# A nanobody against a CPCC family cysteine-rich protein

The starting design is a 119-residue nanobody that sits across the strands, loops and a helix of its target, a CPCC family cysteine-rich protein from Bacillales.

Target sequence: MQRTQCPCCKCLTLEERGNDDICIVCDWEDDGQDDSYADKVYGGPNGEYSLSQARENFKAHGTMYNKLEYKPSAKEEEIKSLLINTYKKLDFDKYI

Starting nanobody: EVQLVESGGGVVQPGGSLRLSCAASGSIFYIYRMYWYRQAAGIERELIATINSSGIARYVDSVKGRFTISRDNSENTMYLQMNSLRAEDTGLYYCAAHIVVDGVVPLYWGQGTLVTVSS

Co-folded model of the target and the binder:
């Protein structure tokens, strides 16, 4: 089955766009948002996070949440690295 | 082999409460994320609640404020506390989990437990 990219983390974690799937890597729920309205907070399943804010948070600490809401353990950080490698096959080649 | 087993379903009156459990067994390194789904007769299975390994929970609007998902990582068990039950909550409740096994994180499903809300 071919997967599509999560709009937040770009990992290939979604079956299809806009199907309310929760990305296993970054926790973003794909409500169909994309770059055109990335700065808007919709107040739905992703709460007070805009897609732009979720992207910044993922870049900084590997999840859509800010640091005050989410405190990963060392084990969780290790598992996130595994998940990122699993779901970013193209990016995996950069680390060889 | 990893298995998920739900329990705690049953028949309750409207306004009543029920607590579902989902126990994971087998060669488990780590349970990354767990989910509750439900399926009413004649419709597709729907996600109703999810909880990550740090305990952050999400709910669909129809159960928010009435249902509480929690997990006990030391027991590899997830719970769904269902309060203020309504007839439309009737259905088959499935647990699911992304579980780390041998360096991958497959999705596992339980068999379901039936919840009936009726007089």
């Amino acid at each position: 089955m071919q997967r599509t990219q999560c709009p937040c983390c770009k990992c290939l974690t979604l079956e299809e766009r806009g199907n309310d799937d929760i990305c296993i890597v970054c926790d973003w729920e794909d409500d169909g948002q994309d770059d055109s309205y990335a700065d808007k907070v919709y107040g739905g399943p992703n709460g007070e996070y805009s897609l732009s804010q979720a992207r910044e948070n993922f870049k900084a600490h590997g999840t859509m949440y800010n640091k005050l809401e989410y405190k990963p353990s060392a084990k969780e950080e290790e598992i996130k690295s595994l998940l990122i490698n699993t779901y970013k096959k193209l990016d995996f080649d950069k680390y060889i | 082999e990893v298995q998920l087993v739900e329990s705690g379903g049953g028949v309750v009156q409207p306004g009543g409460s029920l607590r579902l459990s989902c126990a994971a067994s087998g060669s488990i390194f780590y349970i990354y994320r767990m989910y509750w789904y439900r399926q009413a007769a004649g419709i597709e299975r729907e996600l109703i609640a999810t909880i990550n390994s740090s305990g952050i929970a999400r709910y669909v609007d129809s159960v928010k404020g009435r249902f509480t998902i929690s997990r006990d990582n030391s027991e590899n068990t997830m719970y769904l506390q269902m309060n203020s039950l309504r007839a439309e909550d009737t259905g088959l409740y499935y647990c699911a989990a992304h579980i780390v096994v041998d360096g991958v994180v497959p999705l596992y499903w339980g068999q379901g437990t039936l919840v009936t809300v009726s007089s």

The binder's CDR1 and CDR3 loops lie against the target's Ile24 and the helix that carries Lys75 to Leu83. CDR2 stretches from that helix, past the target's Tyr65 and Tyr70, to the strands bearing Ile22, Asp27 and Glu29. Numbering is sequential along each chain and follows no antibody scheme.

All structures and outcomes here come from computation, and none from experiment. Each trial is compared with the baseline, the best design up to that point.

## The strands and the helix face

The binder's Thr50 rests against the target's Ile22. Would ordering methionine in place of Thr50 give us a better binder? Yes, a better one is predicted, and it becomes the baseline. Met50 keeps that contact and reaches the target's Asp27, so the longer, flexible chain probably fills space that threonine leaves open. Nearby contacts shift too: the target's Glu76 gains a salt bridge with the binder's Arg33 and loses its hydrogen bonds to Ser54.

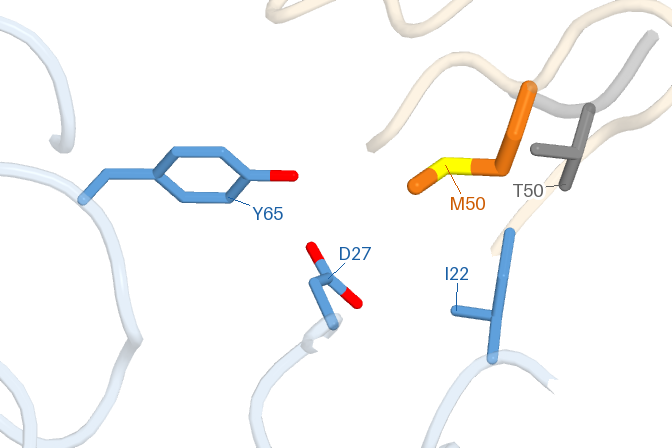
Methionine in place of Thr50, with the old side chain gray, the new one orange, and target Ile22, Asp27 and Tyr65 blue. Dashes in these pictures mark polar contacts in a single prediction; a bond that most other predictions lack is treated as absent in the text.

In CDR1, Tyr30 lies on the target's Lys75, Glu76 and Ile79 and hydrogen-bonds to Glu76. Can we order phenylalanine in place of Tyr30 without worrying about losing binding? Yes, predicted binding holds steady, and the baseline stays. Phe30 covers the same residues without the hydrogen bond, which suggests that the hydroxyl adds little.

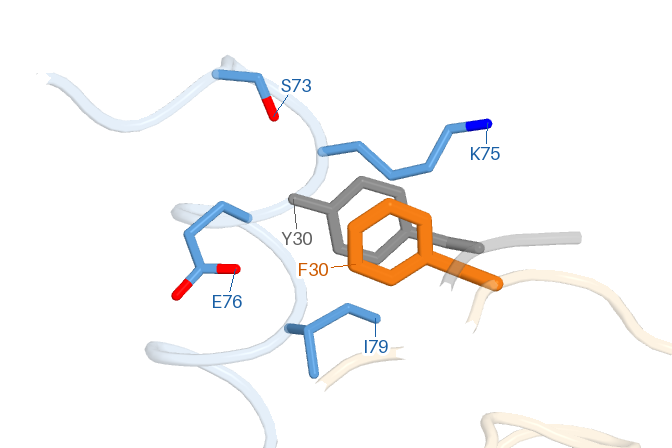
Phenylalanine in place of Tyr30, beside target Lys75, Glu76 and Ile79.

In CDR2, Arg58 forms a salt bridge with the target's Glu29 and hydrogen-bonds to its Asn46, Tyr65 and the backbone of Asp27 and Pro45. Would lysine in place of Arg58 help or hurt, together with threonine in place of Met50, which lies on the target's Ile22 and Asp27? The pair is predicted to hurt. Lys58 meets the target's Ile22 and keeps the bonds to Asp27 and Tyr65 but loses the rest, while Thr50 only grazes Ile22. Either loss could explain the drop.

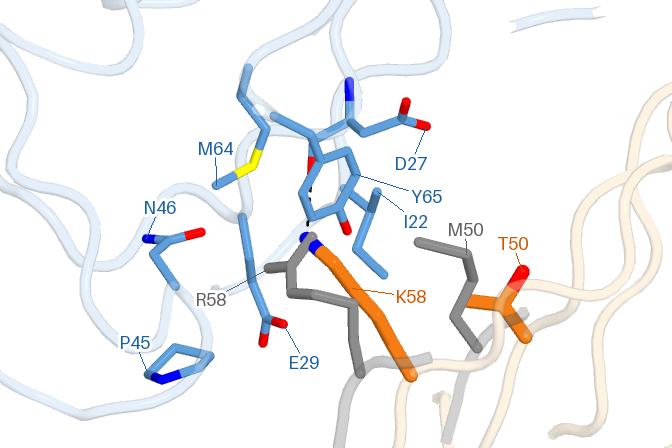
Lysine in place of Arg58 and threonine in place of Met50, near target Ile22, Asp27, Glu29 and Tyr65.

Tyr30 sits on the target helix, and the binder's Tyr59 just brushes the target's Pro45. Which way does binding move with leucine in place of Tyr30 and phenylalanine in place of Tyr59? Nowhere; the prediction stays flat. Leu30 still covers the target's Lys75, Glu76 and Ile79, and Phe59 makes no lasting contact. A nonpolar side chain seems to serve at position 30 even without a ring.

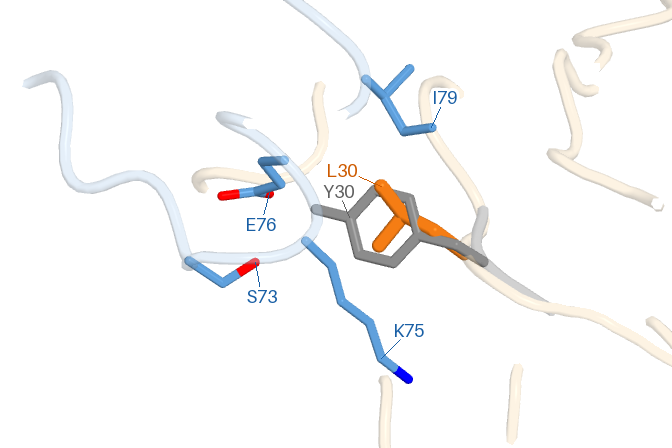
Leucine in place of Tyr30, beside target Lys75, Glu76 and Ile79.

The binder's Phe29 leans on the target's Lys75. Does tyrosine in place of Phe29 leave binding unchanged? Yes, computed binding is about the same, so the baseline stands. Tyr29 makes the same contact, so either ring appears to do the job. A hydrogen bond appears between the binder's Tyr32 and the target's Lys80, with no evident benefit.

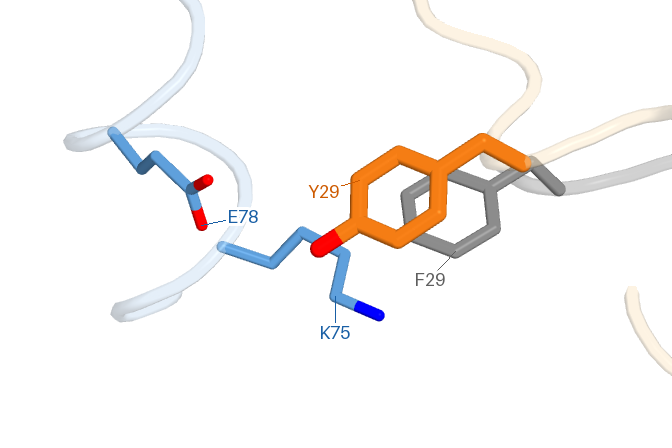
Tyrosine in place of Phe29, beside target Lys75 and Glu78.

Now return to Arg58 and its polar network around the target's Glu29. Is asparagine in place of Arg58 predicted to strengthen or weaken binding? It is predicted to weaken it. Asn58 holds only the backbone of the target's Pro45, and the binder's Asn52 loses its bond to the target's Asp27. A short, neutral amide probably cannot replace arginine's reach and charge.

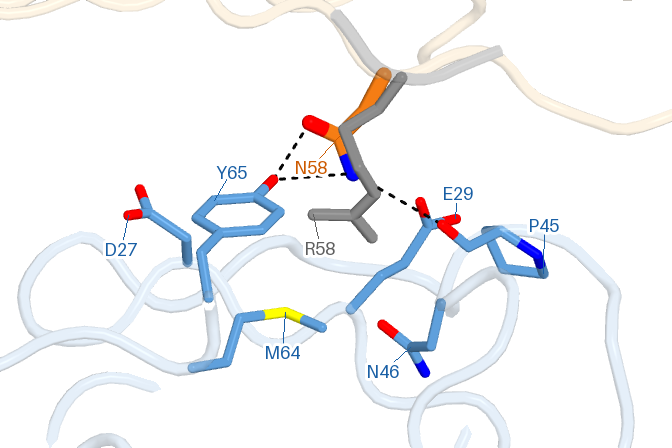
Asparagine in place of Arg58, near target Asp27, Glu29, Pro45 and Asn46.

## Around the target's Glu76

The binder's Ser53 hydrogen-bonds to the target's Glu76, while Ser54 skims that residue and the target's Tyr70 to Pro72. Would tyrosine in place of Ser53 and glutamine in place of Ser54 give us a better binder? No, the prediction is a worse one. Gln54 engages the target's Tyr70, Lys71 backbone and Glu76, but Tyr53 hardly meets Glu76, and the binder's Asn52 and Ile56 lose contacts. The added bulk may nudge CDR2 out of position.

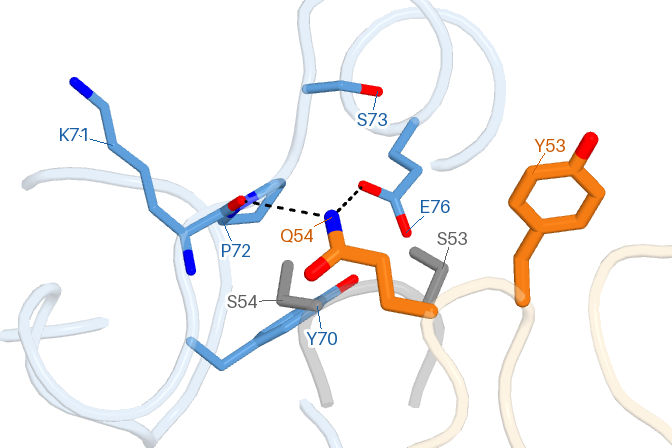
Tyrosine in place of Ser53 and glutamine in place of Ser54, near target Tyr70, Lys71 and Glu76.

Tyr30 covers the target's Lys75, Glu76 and Ile79, and Gly103 in CDR3 lightly touches the target's Leu82. Can we safely order arginine in place of Tyr30 with alanine in place of Gly103? No, predicted binding drops sharply. The variant has no reliable placement, so there are no contacts to read. Arginine might be repelled by the target's Lys75, or CDR3 might need glycine's flexibility; this trial cannot separate the two.

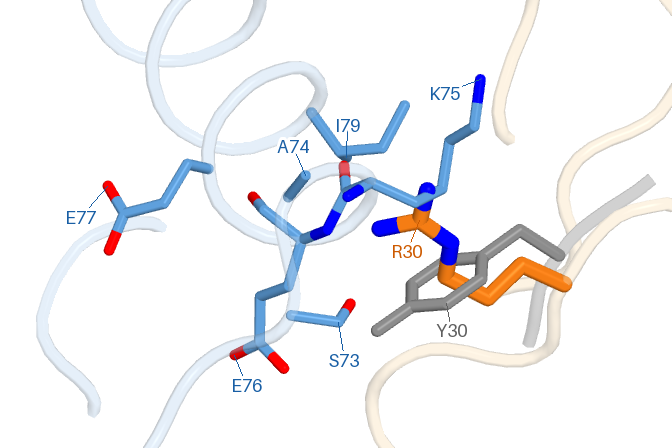
Arginine in place of Tyr30, laid onto the earlier design's pose beside target Lys75, Glu76 and Ile79.

In CDR1, Arg33 forms salt bridges with the target's Asp27 and Glu76. Would tryptophan in place of Arg33 help or hurt? It hurts badly in the prediction, and no trustworthy bound arrangement emerges. A broad, uncharged ring is presumably a poor fit between acidic side chains.

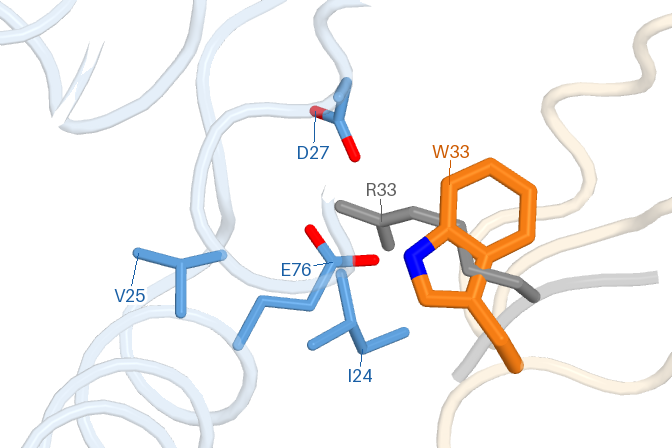
Tryptophan in place of Arg33, near target Ile24, Asp27 and Glu76.

Both Tyr30 and Ser53 of the binder hydrogen-bond to the target's Glu76. Which way does binding move with phenylalanine in place of Tyr30 and alanine in place of Ser53? Upward, by prediction, and both mutations join the baseline. Phe30 keeps its helix contacts and Ala53 nestles against Glu76. The binder's Arg33 lets go of Glu76 and bonds to the target backbone at Cys23 and Ile24. Because Phe30 alone makes little difference, the gain probably depends on Ala53, whose methyl group may suit this spot better than a hydroxyl that must shed water.

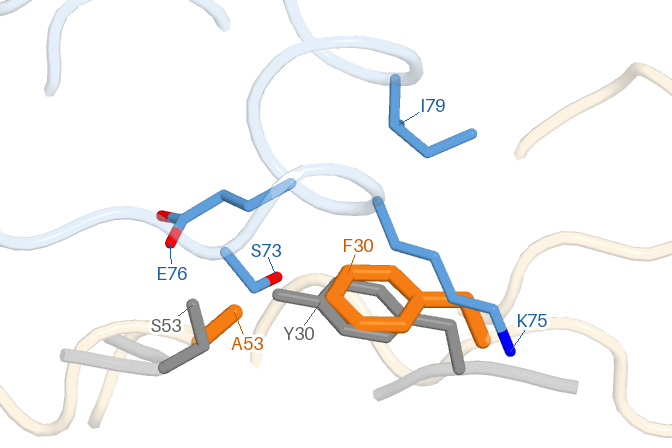
Phenylalanine in place of Tyr30 and alanine in place of Ser53, beside target Lys75, Glu76 and Ile79.

## The target loop from Tyr65 to Tyr70

The binder's Ile56 now touches the target's Tyr65 and Glu69, and Phe29 still leans on the target's Lys75. Do proline in place of Ile56 and tyrosine in place of Phe29 leave binding unchanged? No, predicted binding goes up, and both are carried forward. Pro56 keeps isoleucine's contacts and adds the target's Tyr70, while Tyr29 stays on Lys75. The backbone of the binder's Ala53 also bonds to the target's Glu76. Tyr29 makes little difference on the earlier baseline, so proline, perhaps by stiffening CDR2, is the likelier cause, though it is not tested alone.

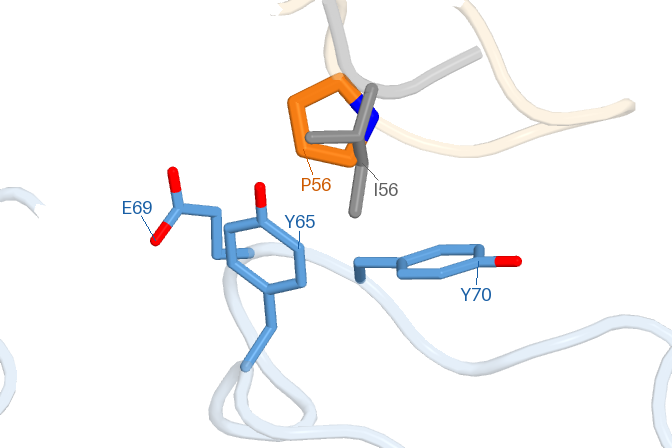
Proline in place of Ile56, beside target Tyr65, Glu69 and Tyr70.

In CDR2, Asn52 hydrogen-bonds to the target's Asp27 and rests on its Tyr70. Is tyrosine in place of Asn52 predicted to strengthen or weaken binding? To weaken it greatly. Tyr52 looks well connected, bonding to the target's Asp27 and Tyr65 and touching Tyr70. Yet the binder's Tyr32 and Arg33 lose bonds to the target backbone at Ile24 and Cys23, so the large ring may make its own contacts at CDR1's expense.

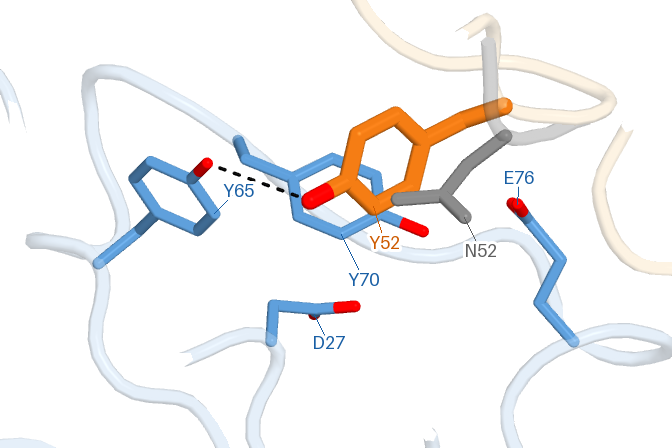
Tyrosine in place of Asn52, among target Asp27, Tyr65 and Tyr70.

Pro56 sits on the target's Tyr65, Glu69 and Tyr70, and Val100 in CDR3 meets the target's Ile79. Would tyrosine in place of Pro56 and isoleucine in place of Val100 give us a better binder? No, a far worse one is predicted. Both keep their contacts, and Tyr56 adds a hydrogen bond to Glu69, but the binder's Asn52 and Ser54 lose hydrogen bonds. CDR2 may lose the shape that proline supports, although crowding by Ile100 cannot be excluded.

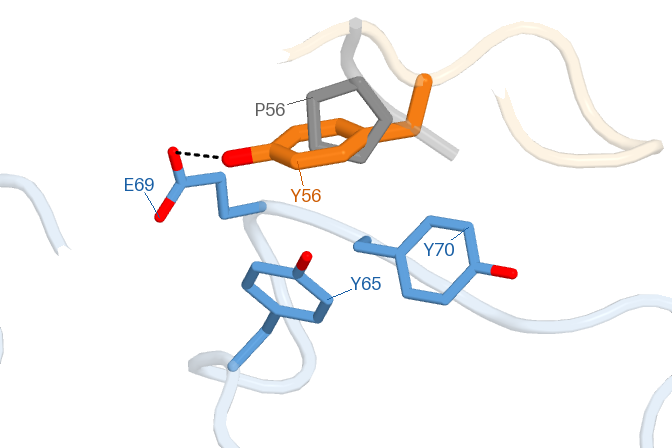
Tyrosine in place of Pro56, beside target Tyr65, Glu69 and Tyr70.

## From the target's Ile22 and Asp27 across to the helix

Arg33 pairs with the target's Asp27 and bonds to its backbone, while Arg58 holds the target's Glu29, Tyr65 and Asp27 backbone. Can we order isoleucine in place of Arg33 and glutamine in place of Arg58 without losing binding? No, binding is expected to drop. Ile33 scarcely reaches Asp27, and Gln58 settles on the target's Pro45 and Tyr65. New binder contacts with the target's Gly44 and Pro45 apparently fail to repay the lost salt bridges.

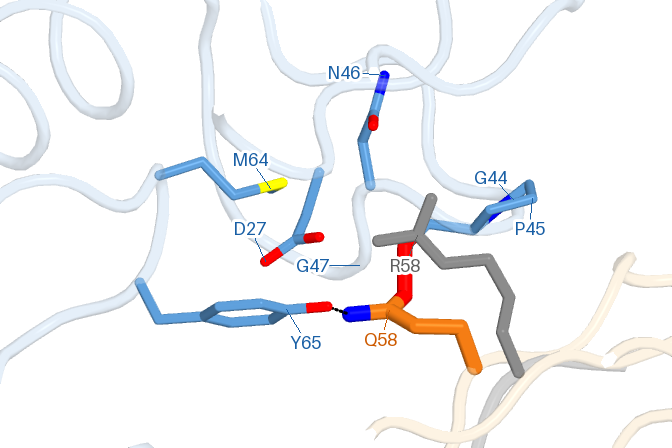
Glutamine in place of Arg58, near target Gly44, Pro45 and Tyr65.

The binder's Tyr32 bonds to the backbone of the target's Ile24 and to Lys80, lying against both and against Ile79 and Leu83. His98 in CDR3 also touches Ile24. Would phenylalanine in place of Tyr32 and arginine in place of His98 help or hurt? They hurt modelled binding severely. Phe32 stays on the helix but loses its hydrogen bonds and its hold on Ile24, which Arg98 still touches. The missing hydroxyl is a plausible cause, though the new charge may contribute.

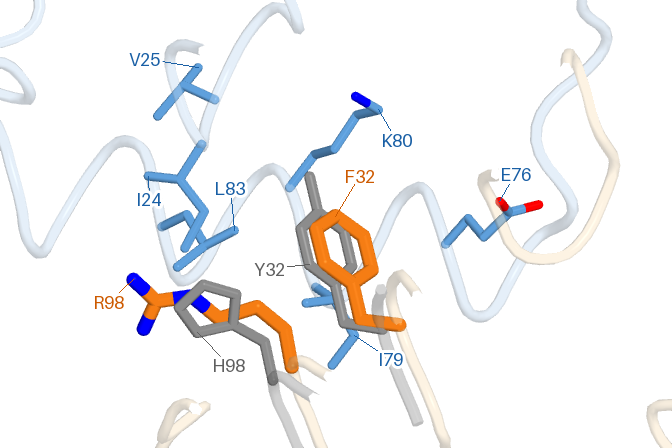
Phenylalanine in place of Tyr32 and arginine in place of His98, near target Ile24, Ile79, Lys80 and Leu83.

Arg33 offers both a charge to the target's Asp27 and hydrogen bonds to the backbone of its Cys23 and Ile24. Which way does binding move with lysine in place of Arg33? Downward, in the prediction. Lys33 keeps the salt bridge and touches Ile24, but the backbone bonds vanish, as do the hydrogen bonds of neighboring Tyr32. Charge alone seems insufficient without arginine's flat fan of hydrogen-bond donors.

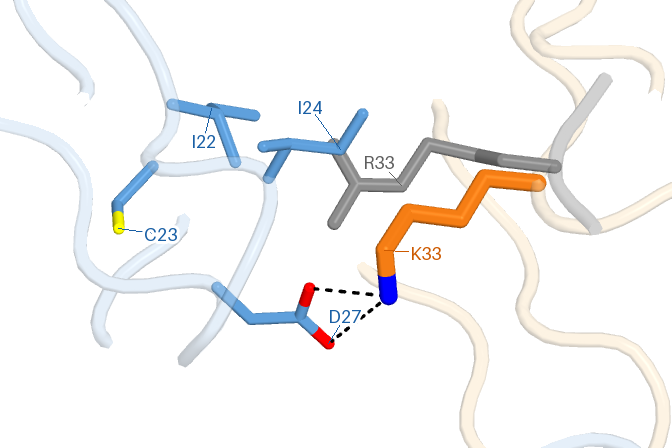
Lysine in place of Arg33, beside target Cys23, Ile24 and Asp27.

The binder's Ser54 bonds to the target's Glu76 through both backbone and side chain, and Val105 in CDR3 rests on the target's Leu83. Do leucine in place of Ser54 and tyrosine in place of Val105 leave binding unchanged? No, predicted binding falls steeply. With no dependable model of the complex, contacts cannot say why. Leucine lacks serine's hydroxyl and tyrosine needs more room than valine, so either could be responsible.

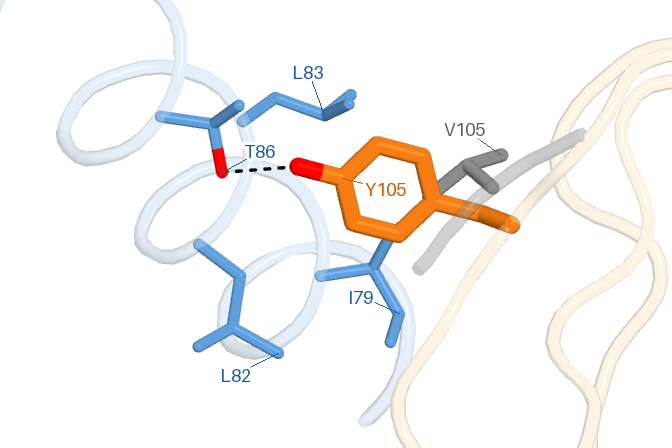
Tyrosine in place of Val105, near target Ile79, Leu82 and Leu83.

Arg33 and Ser54 hold the target's Asp27 and Glu76, respectively. Is tryptophan in place of Arg33, with lysine in place of Ser54, predicted to strengthen or weaken binding? To weaken it drastically, again with no convincing placement. Trp33 alone does similar damage on an earlier baseline and may be explanation enough, which leaves the effect of Lys54 unknown.

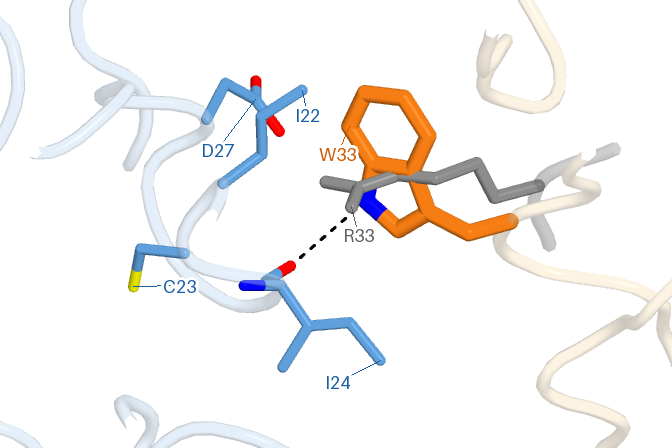
Tryptophan in place of Arg33, beside target Cys23, Ile24 and Asp27.

The binder's Met50 now rests on the target's Ile22 alone. Would ordering phenylalanine in place of Met50 give us a better binder? No, an equivalent one is predicted, and methionine stays. Phe50 makes the same contact, which suggests that either large nonpolar side chain can fill this space.

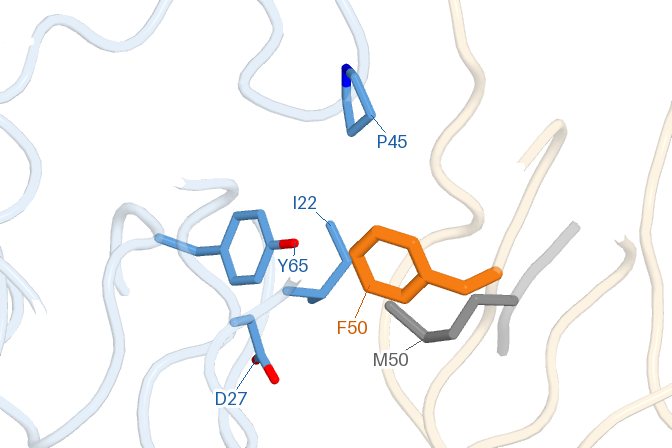
Phenylalanine in place of Met50, near target Ile22, Asp27 and Tyr65.

## The interface as a whole

The best design carries Tyr29, Phe30, Met50, Ala53 and Pro56, and is predicted to bind far better than the start.

Its sequence: EVQLVESGGGVVQPGGSLRLSCAASGSIYFIYRMYWYRQAAGIERELIAMINASGPARYVDSVKGRFTISRDNSENTMYLQMNSLRAEDTGLYYCAAHIVVDGVVPLYWGQGTLVTVSS

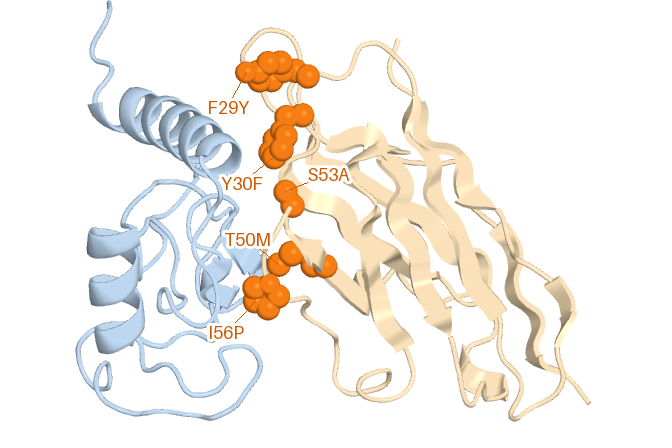
The final complex, with the target pale blue, the binder pale orange and the side chains that differ from the start as orange spheres.

So what does this target want from a binder? Facing its acidic strands, the predictions favor arginine at binder positions 33 and 58, combining salt bridges to the target's Asp27 and Glu29 with backbone hydrogen bonds. They also favor keeping the binder's Tyr32, which links the target's Ile24 to the helix, though that evidence comes from a paired mutation.

Around this polar core, they favor nonpolar packing: methionine or phenylalanine at binder position 50, a ring or leucine at 30, and either phenylalanine or tyrosine at 29. CDR2 fares best with compact Asn52, Ala53, Ser54 and Pro56, while CDR3 keeps His98, Val100 and Val105 against the target's Ile24, Ile79 and Leu83.

The predictions count against replacing either arginine, even with lysine, and against a large ring at binder position 52. Variants with bulk at 53 or 54, tyrosine at 56, arginine at 30 or changes in CDR3 also fare poorly, although each carries a second mutation. Throughout, a side chain's new contacts are worth judging alongside what its neighbors lose.